Design notes on a 90-residue minibinder for a Burkholderiales thioesterase

The target was a thioesterase from Burkholderiales, possibly a single domain of the full protein.

Target sequence: MAESAQLDYVIRTGLMRDMLSRGYSFVNTSQLVRFARPVRLFSRVAVASQVIYADDKCAYFHHVFTVGTLLHAEVFVKMKFKKGRLTIAPSQLLGSFAGPKPALLQHWDDTLAAAPQDLHA

Starting binder sequence: MFFNNLVNRKLFRLLNRIFEKFRKRLKKNPDIKEAITIIRFKGVTIVITQYPDGTMTALVQYHGEDAAAIIDVDDDDVDDVVVDGEIVLV

Structure prediction before any mutation:
């Protein structure tokens, strides 16, 4: 059974909503958006969403926007999990992912770490 | 509903509009290898890279835990954020 199938099950069964009801919250820290084709007004856009990776720091979501059979955009979302003021390791709630972190996510993290910090709160 | 909570729709629409405008400009000027635009707004940093093949990426960083929840970007603000990007020759 592939790890991506396990994560798709978590999303589709509403387990994320159950975690919200238990006092967990999700903080979006970064998005990576890739555009191949513009999404026009009045287009019928299909969006496929899944959790593609999680470790002790972050969970990573992937949303794919298509019109017909054509890829228009991808959105990657990097999330921290919180309970009150505490940061919670997403792997404690979502389970561990087998295999290495996808290279795109590592490059993304490296780019963010290299950026200047100009806020403290 | 779940999708809307995980993706900032207003930010996506803003970036999509920027993509449409820049895509046409870069196709008219094929000598540009890459265009980089940096936008800083209300605790958000956006690094936009436009490529010669007409594709675009946007790296969005939210500074502070509440920034993503409170972004209210008006479509009219798009016209005011067109800045000269940093051009990186490869």

The structures, and the effect reported for each change, came from a model's scoring of predicted interfaces; nothing here was confirmed at the bench.

The first round made three substitutions in the starting binder: L15M, F19M and Y62L. The binder's Leu15 and Phe19 sat on its first helix, Leu15 against the target's Val33 and Phe35, and Phe19 across the target's Phe35, Ala36, Arg37 and Pro38. The binder's Tyr62, on its third strand, packed along the target's Asn28 to Gln31, paired backbone to backbone with Thr29 and hydrogen-bonded to Gln31. With all three changes, the complex was predicted to form far less readily, and the starting design remained the current lead. The model settled on no reliable placement, so the new contacts could not be read. Two aromatic rings were lost at once, which may have cost packing, though the three changes were not separated.

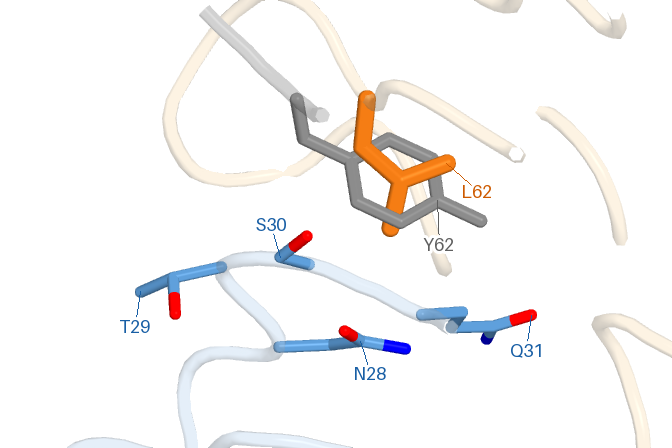
Y62L on the binder, with the old side chain in gray, the new one in orange and the target's Asn28, Thr29, Ser30 and Gln31 in blue. Throughout, dashed lines are the polar contacts of just the one model drawn; the text counts only contacts that most of the models share.

The second round combined F19Y on the binder's first helix with A68Q on its second. Phe19 covered the target's Phe35 to Pro38, and Ala68 rested on the target's Asn28. The double variant was predicted to outbind the current lead, and it became the new one. Tyr19 kept all of Phe19's packing and added a side-chain hydrogen bond to the backbone of the target's Ala36; Gln68 still packed on Asn28. The extra polar contact from Tyr19 was a likely contributor, but A68Q was never tested apart from it.

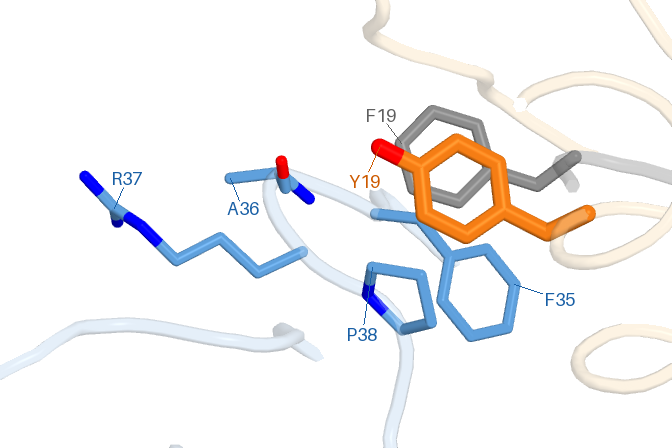
F19Y on the binder, beside the target's Phe35, Ala36, Arg37 and Pro38.

The third round tried N16R, I38R and E65Y. The binder's Asn16, on the first helix, packed on the target's Phe35 and Val39 and hydrogen-bonded to the backbone of Val39. Ile38, on the binder's first strand, had no lasting contact. Glu65, on the second helix, packed on the target's Val27 and Lys82 and formed a salt bridge with Lys82. The bottom line was much poorer predicted binding, and the current lead stayed. No trustworthy pose emerged. E65Y removed a negative charge facing a lysine, a plausible part of the loss.

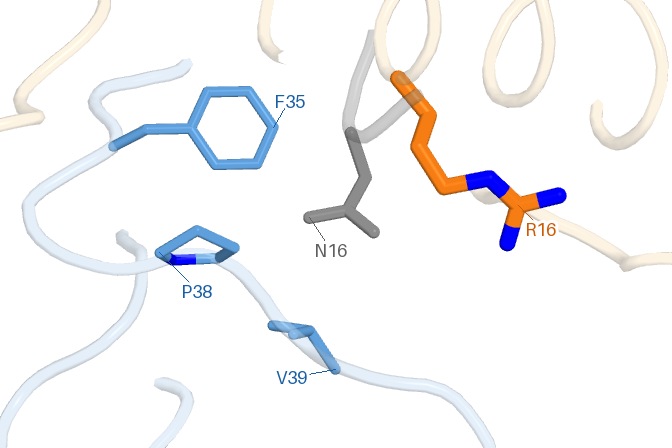
N16R laid onto the earlier design's pose, near the target's Phe35, Pro38 and Val39.

The fourth round paired N8I with F41Y. Asn8, on the binder's first helix, only grazed the target's Gln31, and Phe41, on the first strand, touched nothing steadily. Relative to the current lead, the pair was predicted to bind about the same, so it was not carried forward. Ile8 now packed on the target's Val75, while Tyr41 still made no steady contact. The pose moved: the binder's Phe2 gained Phe61 and Phe3 gained His63, but Val7 lost His63, and Asn16 exchanged Phe35 and Val39 for Pro38. These gains and losses may have roughly cancelled.

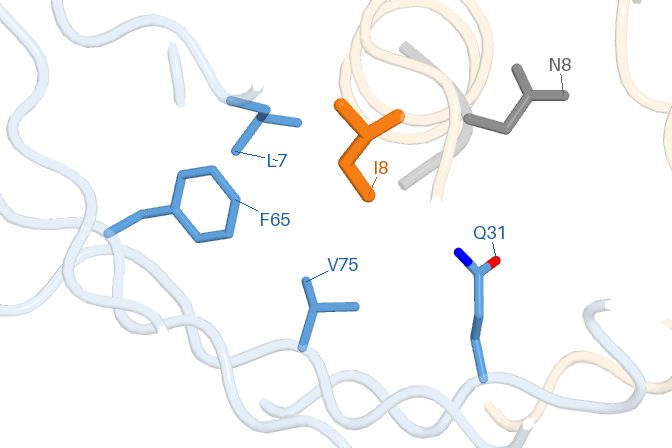
N8I on the binder's first helix, with the target's Leu7, Gln31, Phe65 and Val75.

The fifth round made N16Q, R23S and M56F. Asn16 held the target's Phe35 and Val39 as before. Arg23, further along the same helix, hydrogen-bonded to the backbone of the target's Ala36. Met56, on the binder's third strand, packed on Phe35 and paired with its backbone. If the binder underwent these changes, its complex was predicted to form far less readily; the current lead stood. Yet Gln16 kept Asn16's contacts and added Pro38, and Phe56 kept all of Met56's. Ser23 touched nothing steadily, and Tyr19 lost Ala36, while Glu20 gained a salt bridge with the target's Arg40 and Thr57 reached Leu32. Losing Arg23's hydrogen bond may have hurt, but the contacts do not account for so large a drop.

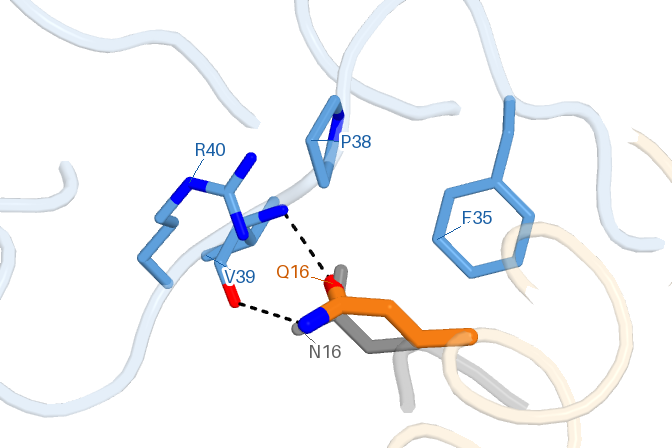
N16Q on the binder, facing the target's Phe35, Pro38, Val39 and Arg40.

The sixth round brought V7A, E20D and E65D. Val7 packed on the target's His63 and Val75, Glu20 on Pro38, and Glu65 on Val27 and Lys82, with its salt bridge to Lys82. The triple variant was predicted to match the current lead, which was retained. Ala7 lost its contacts, and Asp20 gave up Pro38 for a salt bridge with the target's Arg40. Asp65 kept its packing and bridged both Lys80 and Lys82. In a shifted pose, Phe2 gained His63, Phe65 and Val75, while Asn16 lost Phe35 and Val39 and Tyr19 lost its hydrogen bond. Keeping a negative charge at position 65 probably helped the variant hold level.

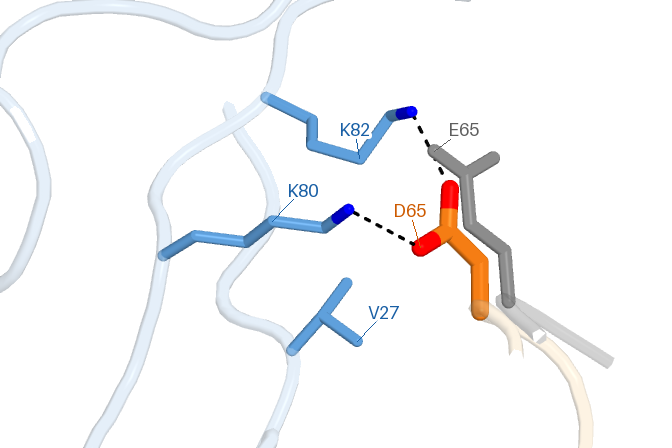
E65D on the binder's second helix, by the target's Val27, Lys80 and Lys82.

The seventh round tested L6S and Y19E, both on the binder's first helix. Leu6 packed on the target's Tyr9, Phe61 and Met79; Tyr19 covered Phe35 to Pro38 and hydrogen-bonded to the backbone of Ala36. The bottom line was poorer predicted binding, a plain loss, and the current lead stayed. Ser6 made no steady contact, and Glu19 kept only Phe35. Asn8 gained a hydrogen bond to Gln31, Arg9 met Leu41 and Asn16 met Pro38, but Val7 lost His63, Asn16 lost Val39 and Glu20 lost Pro38. Replacing an oily side chain and an aromatic one with polar groups probably cost packing; the shares are unknown.

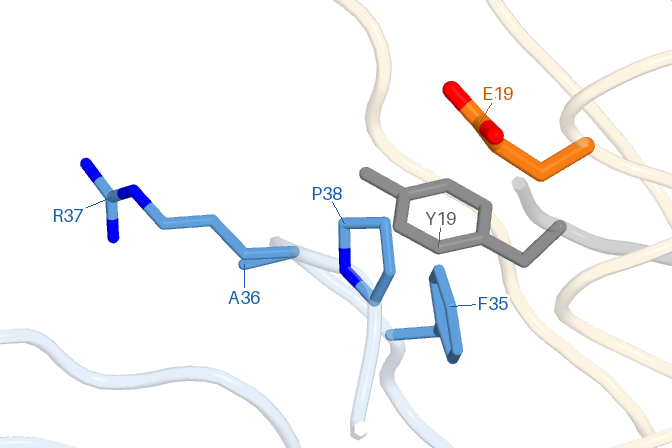
Y19E on the binder, against the target's Phe35, Ala36, Arg37 and Pro38.

The eighth round combined N8I, L11I and N16Y along the binder's first helix. Asn8 and Leu11 both merely brushed the target's Gln31, while Asn16 packed on Phe35 and Val39 and hydrogen-bonded to the backbone of Val39. Relative to the current lead, the triple variant was predicted to bind better, and it became the new lead. Ile8 packed on the target's Asn28, Gln31 and Val77; Ile11 still only brushed Gln31. Tyr16 kept Phe35 and the hydrogen bond to Val39's backbone. Tyr19's hydrogen bond moved from the backbone of Ala36 to that of Arg37, and Gln68 gained one to the backbone of Asn28, though Val7 lost His63 and Phe12 lost Val39. Ile8's added packing is a likely contributor, but no single change was isolated.

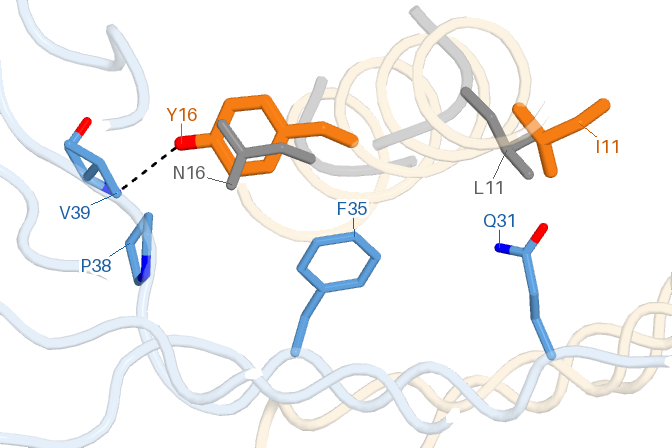
N16Y and L11I on the binder's first helix, with the target's Gln31, Phe35, Pro38 and Val39.

The ninth round made Y19I and M56E. Tyr19 packed on the target's Phe35, Arg37 and Pro38 and hydrogen-bonded to Arg37's backbone; Met56 packed on Phe35 and paired with its backbone. With both changes, the complex was predicted to form far less readily, so the current lead was kept. Ile19 held only Phe35, while Glu56 retained Met56's contacts. Ile8 swapped Asn28, Gln31 and Val77 for His63 and Phe65, and Arg9 gained a hydrogen bond to the backbone of Val45. Isoleucine has neither tyrosine's ring nor its hydroxyl, which may explain part of the loss.

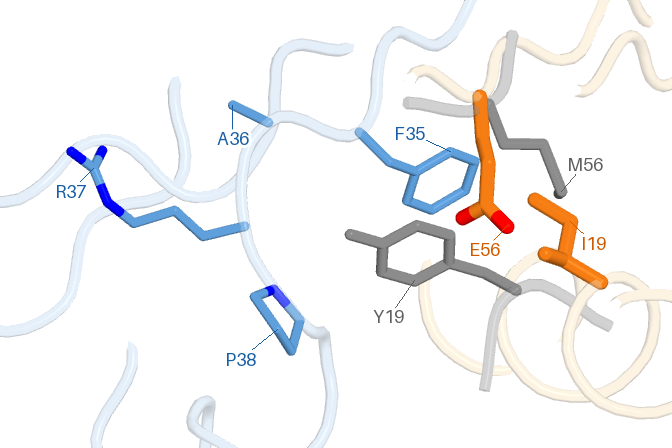
Y19I and M56E on the binder, around the target's Phe35, Ala36, Arg37 and Pro38.

The tenth round changed the binder's leading loop with F2L and N5E. Phe2 packed on the target's Met16, Phe26, Phe61 and Met79, and Asn5 just grazed Asn28. The double variant was predicted to underperform the current lead by a wide margin and was set aside. Leu2 reached only Phe26, and Glu5 had no steady contact. Tyr16 gained Arg40 and Leu59 gained Trp108, but Ile8 lost Asn28, Gln31 and Val77. A smaller side chain without a ring probably filled the oily pocket around Phe2 less well.

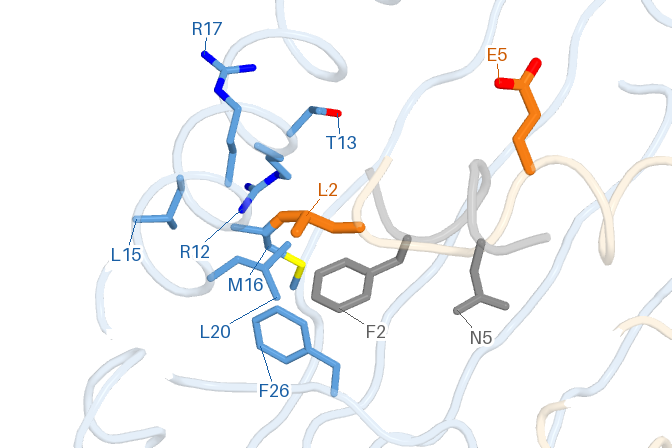
F2L and N5E on the binder, near the target's Arg12, Thr13, Leu15, Met16, Arg17, Leu20 and Phe26.

The eleventh round put together F2Y, F12Y and L59M. Phe2 held the same four target residues as before. Phe12, on the binder's first helix, packed on the target's Val33, Phe35, Phe65 and Val75, and Leu59, on the third strand, packed on Leu112. The bottom line was much poorer predicted binding, and the current lead remained. The model offered no dependable pose. Two new hydroxyls in mostly oily surroundings may have been unfavorable.

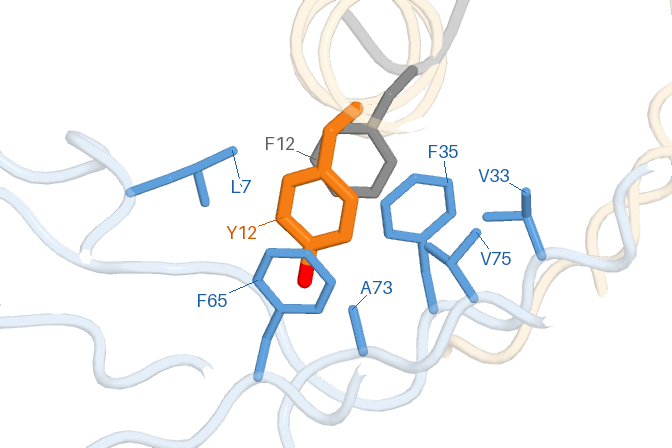
F12Y laid onto the earlier design's pose, among the target's Leu7, Val33, Phe35, Phe65, Ala73 and Val75.

The twelfth round tried Y19F, L59I and Q61L. Tyr19 had its packing and its hydrogen bond to Arg37's backbone, while Leu59 and Gln61, neighbors on the binder's third strand, both packed on the target's Leu112. Relative to the current lead, this variant was predicted to bind far worse, and it went no further. Its placement was too uncertain to read. Phe19 had been present in the starting design, which was placed well, so Y19F alone seems unlikely to explain the whole drop.

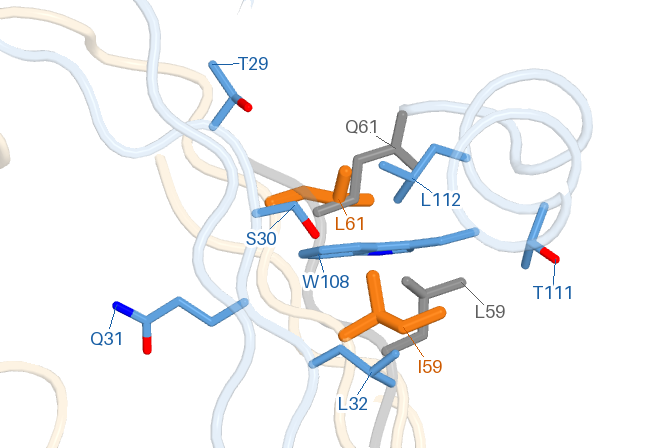
L59I and Q61L on the binder's third strand, near the target's Thr29 to Leu32, Trp108, Thr111 and Leu112.

The thirteenth round made R40Y, T55V and A58Y. Arg40, on the binder's first strand, hydrogen-bonded to the backbone of the target's Gln117. On the third strand, Thr55 only skimmed Phe35 and Ala36, and Ala58 paired backbone to backbone with Val33. If the binder underwent these changes, its complex was predicted to form far less readily; the current lead held. No pose could be trusted. A large tyrosine replacing the small Ala58 may have crowded the paired strands.

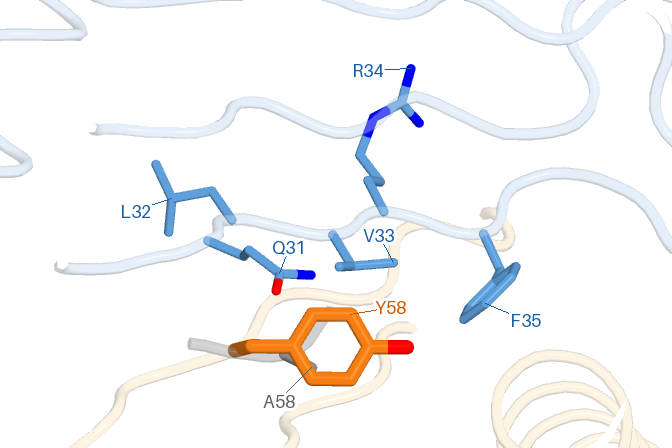
A58Y laid onto the earlier design's pose, along the target's Gln31, Leu32, Val33, Arg34 and Phe35.

The fourteenth round joined T57G to E65I. Thr57, on the binder's third strand, packed on the target's Arg34; Glu65 packed on Val27 and formed salt bridges with Lys80 and Lys82. The pair was predicted to fall far short of the current lead, which stayed. Again the model could not place the variant with confidence. Isoleucine cannot pair with the two lysines, a probable part of the cost.

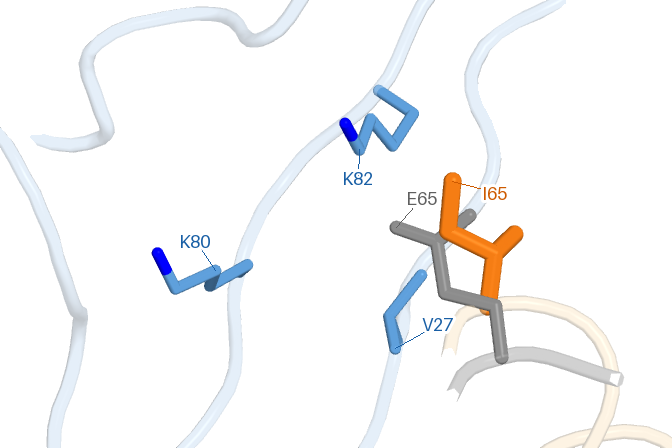
E65I on the binder's second helix, facing the target's Val27, Lys80 and Lys82.

The fifteenth round tested N5T, A58V and Y62P. Asn5 skimmed the target's Asn28, Ala58 paired with Val33's backbone, and Tyr62 packed on Asn28 to Gln31, with its backbone pairing to Thr29 and hydrogen bond to Gln31. The bottom line was much poorer predicted binding, with the current lead unchanged. No contacts could be assigned reliably. Proline is a poor fit for a paired strand, so Y62P is a reasonable suspect.

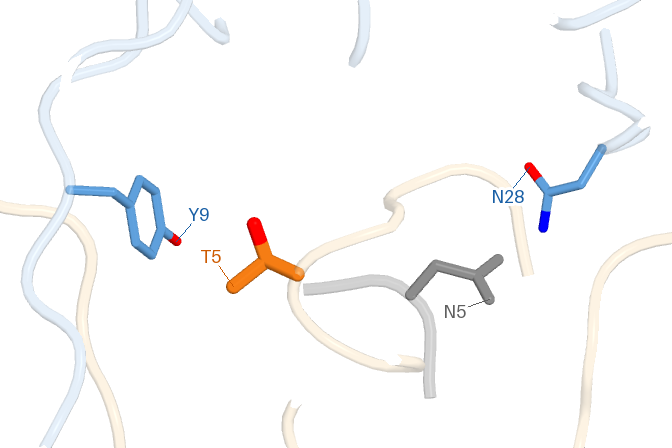
N5T laid onto the earlier design's pose, by the target's Tyr9 and Asn28.

The sixteenth round brought L15V, I38M and Y62K. Leu15 packed on the target's Val33 and Phe35, Ile38 on Leu119, and Tyr62 on its usual stretch from Asn28 to Gln31. Relative to the current lead, the variant was predicted to bind far worse, and it was dropped. Its pose was unreliable. Lysine replaced an aromatic ring with a flexible charged chain, which may have weakened the packing there.

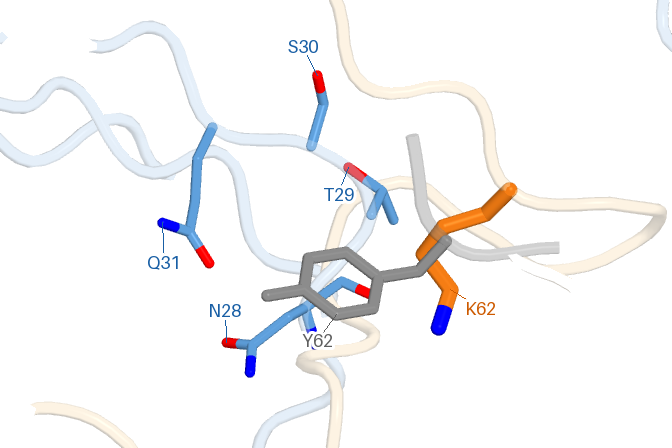
Y62K laid onto the earlier design's pose, over the target's Asn28, Thr29, Ser30 and Gln31.

The seventeenth round made V47R and L59K. Val47, on the binder's second strand, had no steady contact, while Leu59 packed on the target's Leu112. With both changes, the complex was predicted to form far less readily, and the current lead was kept. The model gave no firm placement. A charged lysine in place of an oily leucine suits Leu112 poorly, though V47R may also have contributed.

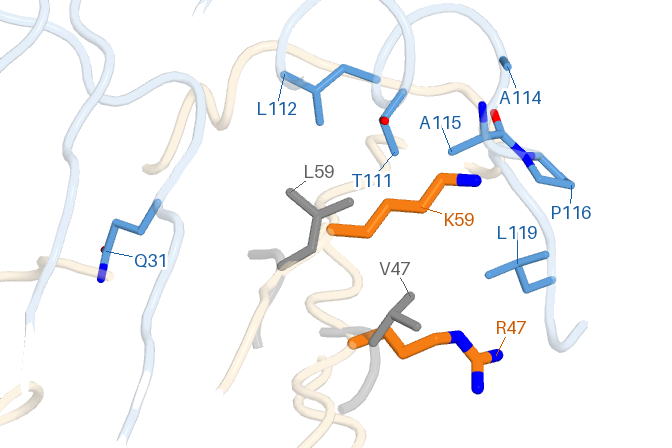
L59K and V47R laid onto the earlier design's pose, near the target's Gln31, Thr111, Leu112, Ala114, Ala115, Pro116 and Leu119.

The eighteenth round paired E34M with Y62F. Glu34, in a binder loop, touched nothing steadily; Tyr62 had its packing, backbone pairing and hydrogen bond to Gln31. The double variant was predicted to match the current lead, so the lead was not replaced. Phe62 kept Asn28, Thr29, Gln31 and the pairing with Thr29, but lost Ser30 and the hydrogen bond to Gln31. Met34 remained without contacts, and Met1 gained a hydrogen bond from its backbone to His63. The retained ring probably mattered more than the hydroxyl.

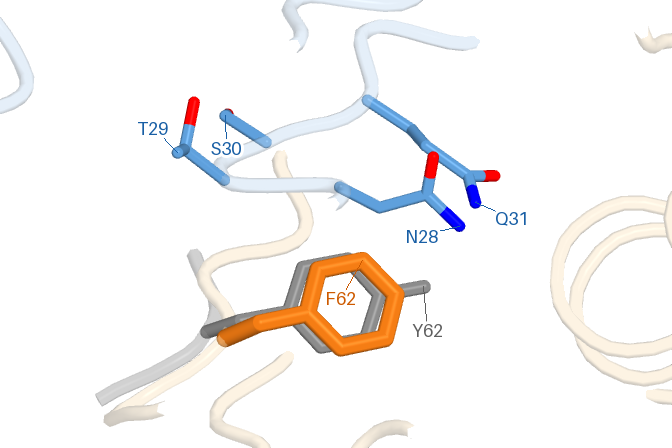
Y62F on the binder's third strand, with the target's Asn28, Thr29, Ser30 and Gln31.

The nineteenth round combined T45V with V60Q. Thr45, on the binder's second strand, barely reached the target's Gln117. Val60, on the third, packed on Gln31, and its backbone hydrogen-bonded to Ser30 and Gln31. The bottom line was much poorer predicted binding, and the current lead stayed. No confident placement was found. A longer, polar glutamine may have disturbed the tight strand contact where compact Val60 had sat.

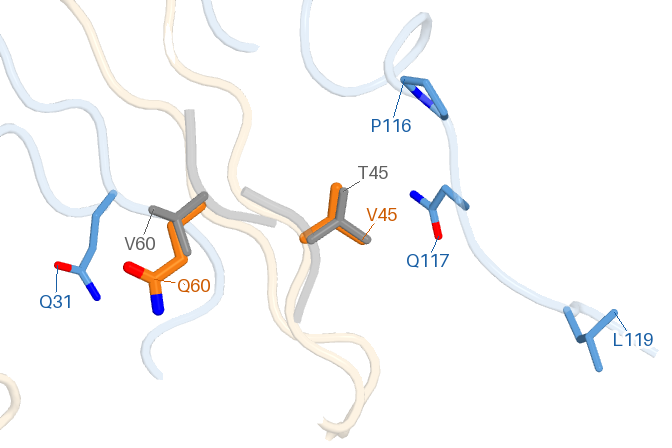
V60Q and T45V on the binder, around the target's Gln31, Pro116, Gln117 and Leu119.

That was the last round, and the best design overall was the lead set in the eighth. It carried F19Y, A68Q, N8I, L11I and N16Y, and was predicted to bind better than the starting binder.

Final binder sequence: MFFNNLVIRKIFRLLYRIYEKFRKRLKKNPDIKEAITIIRFKGVTIVITQYPDGTMTALVQYHGEDAQAIIDVDDDDVDDVVVDGEIVLV

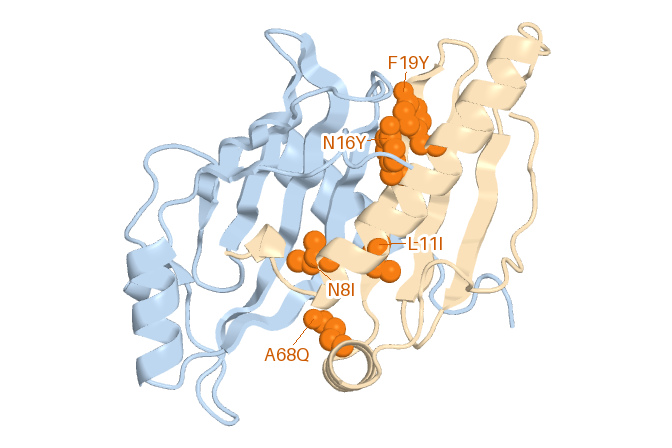
The whole final complex, with the target in pale blue, the binder in pale orange and the side chains that differ from the start shown as orange spheres.

Taken together, the predictions favor a binder that lays a strand along the target's Ser30 to Phe35 and sets a largely oily helix beside it. On the strand, position 62 appears to want an aromatic ring: phenylalanine held level, while leucine, lysine and proline each appeared in variants that fell far behind. Small Ala58 and compact Val60 look worth keeping, as does Leu59 against the target's Leu112, although every test of these came with other changes.

On the first helix, the predictions favor tyrosine at 19, where it can cover Phe35, Arg37 and Pro38 and reach the target's backbone; methionine, glutamate and isoleucine there all accompanied losses. Tyrosine at 16 and isoleucine at 8 belonged to the winning combination, but N8I with F41Y had only held level. Phenylalanine at 2 and 12 and leucine at 15 suit the oily surfaces they meet. At position 65, a negative charge facing Lys80 and Lys82 is favored, with aspartate a tolerable alternative to glutamate.

The predictions advise against placing charge against Leu112, trimming Phe2, or removing the acid at 65. Preserved contacts are no guarantee either: the variant with N16Q, R23S and M56F kept most of its contacts and was still predicted to do far worse.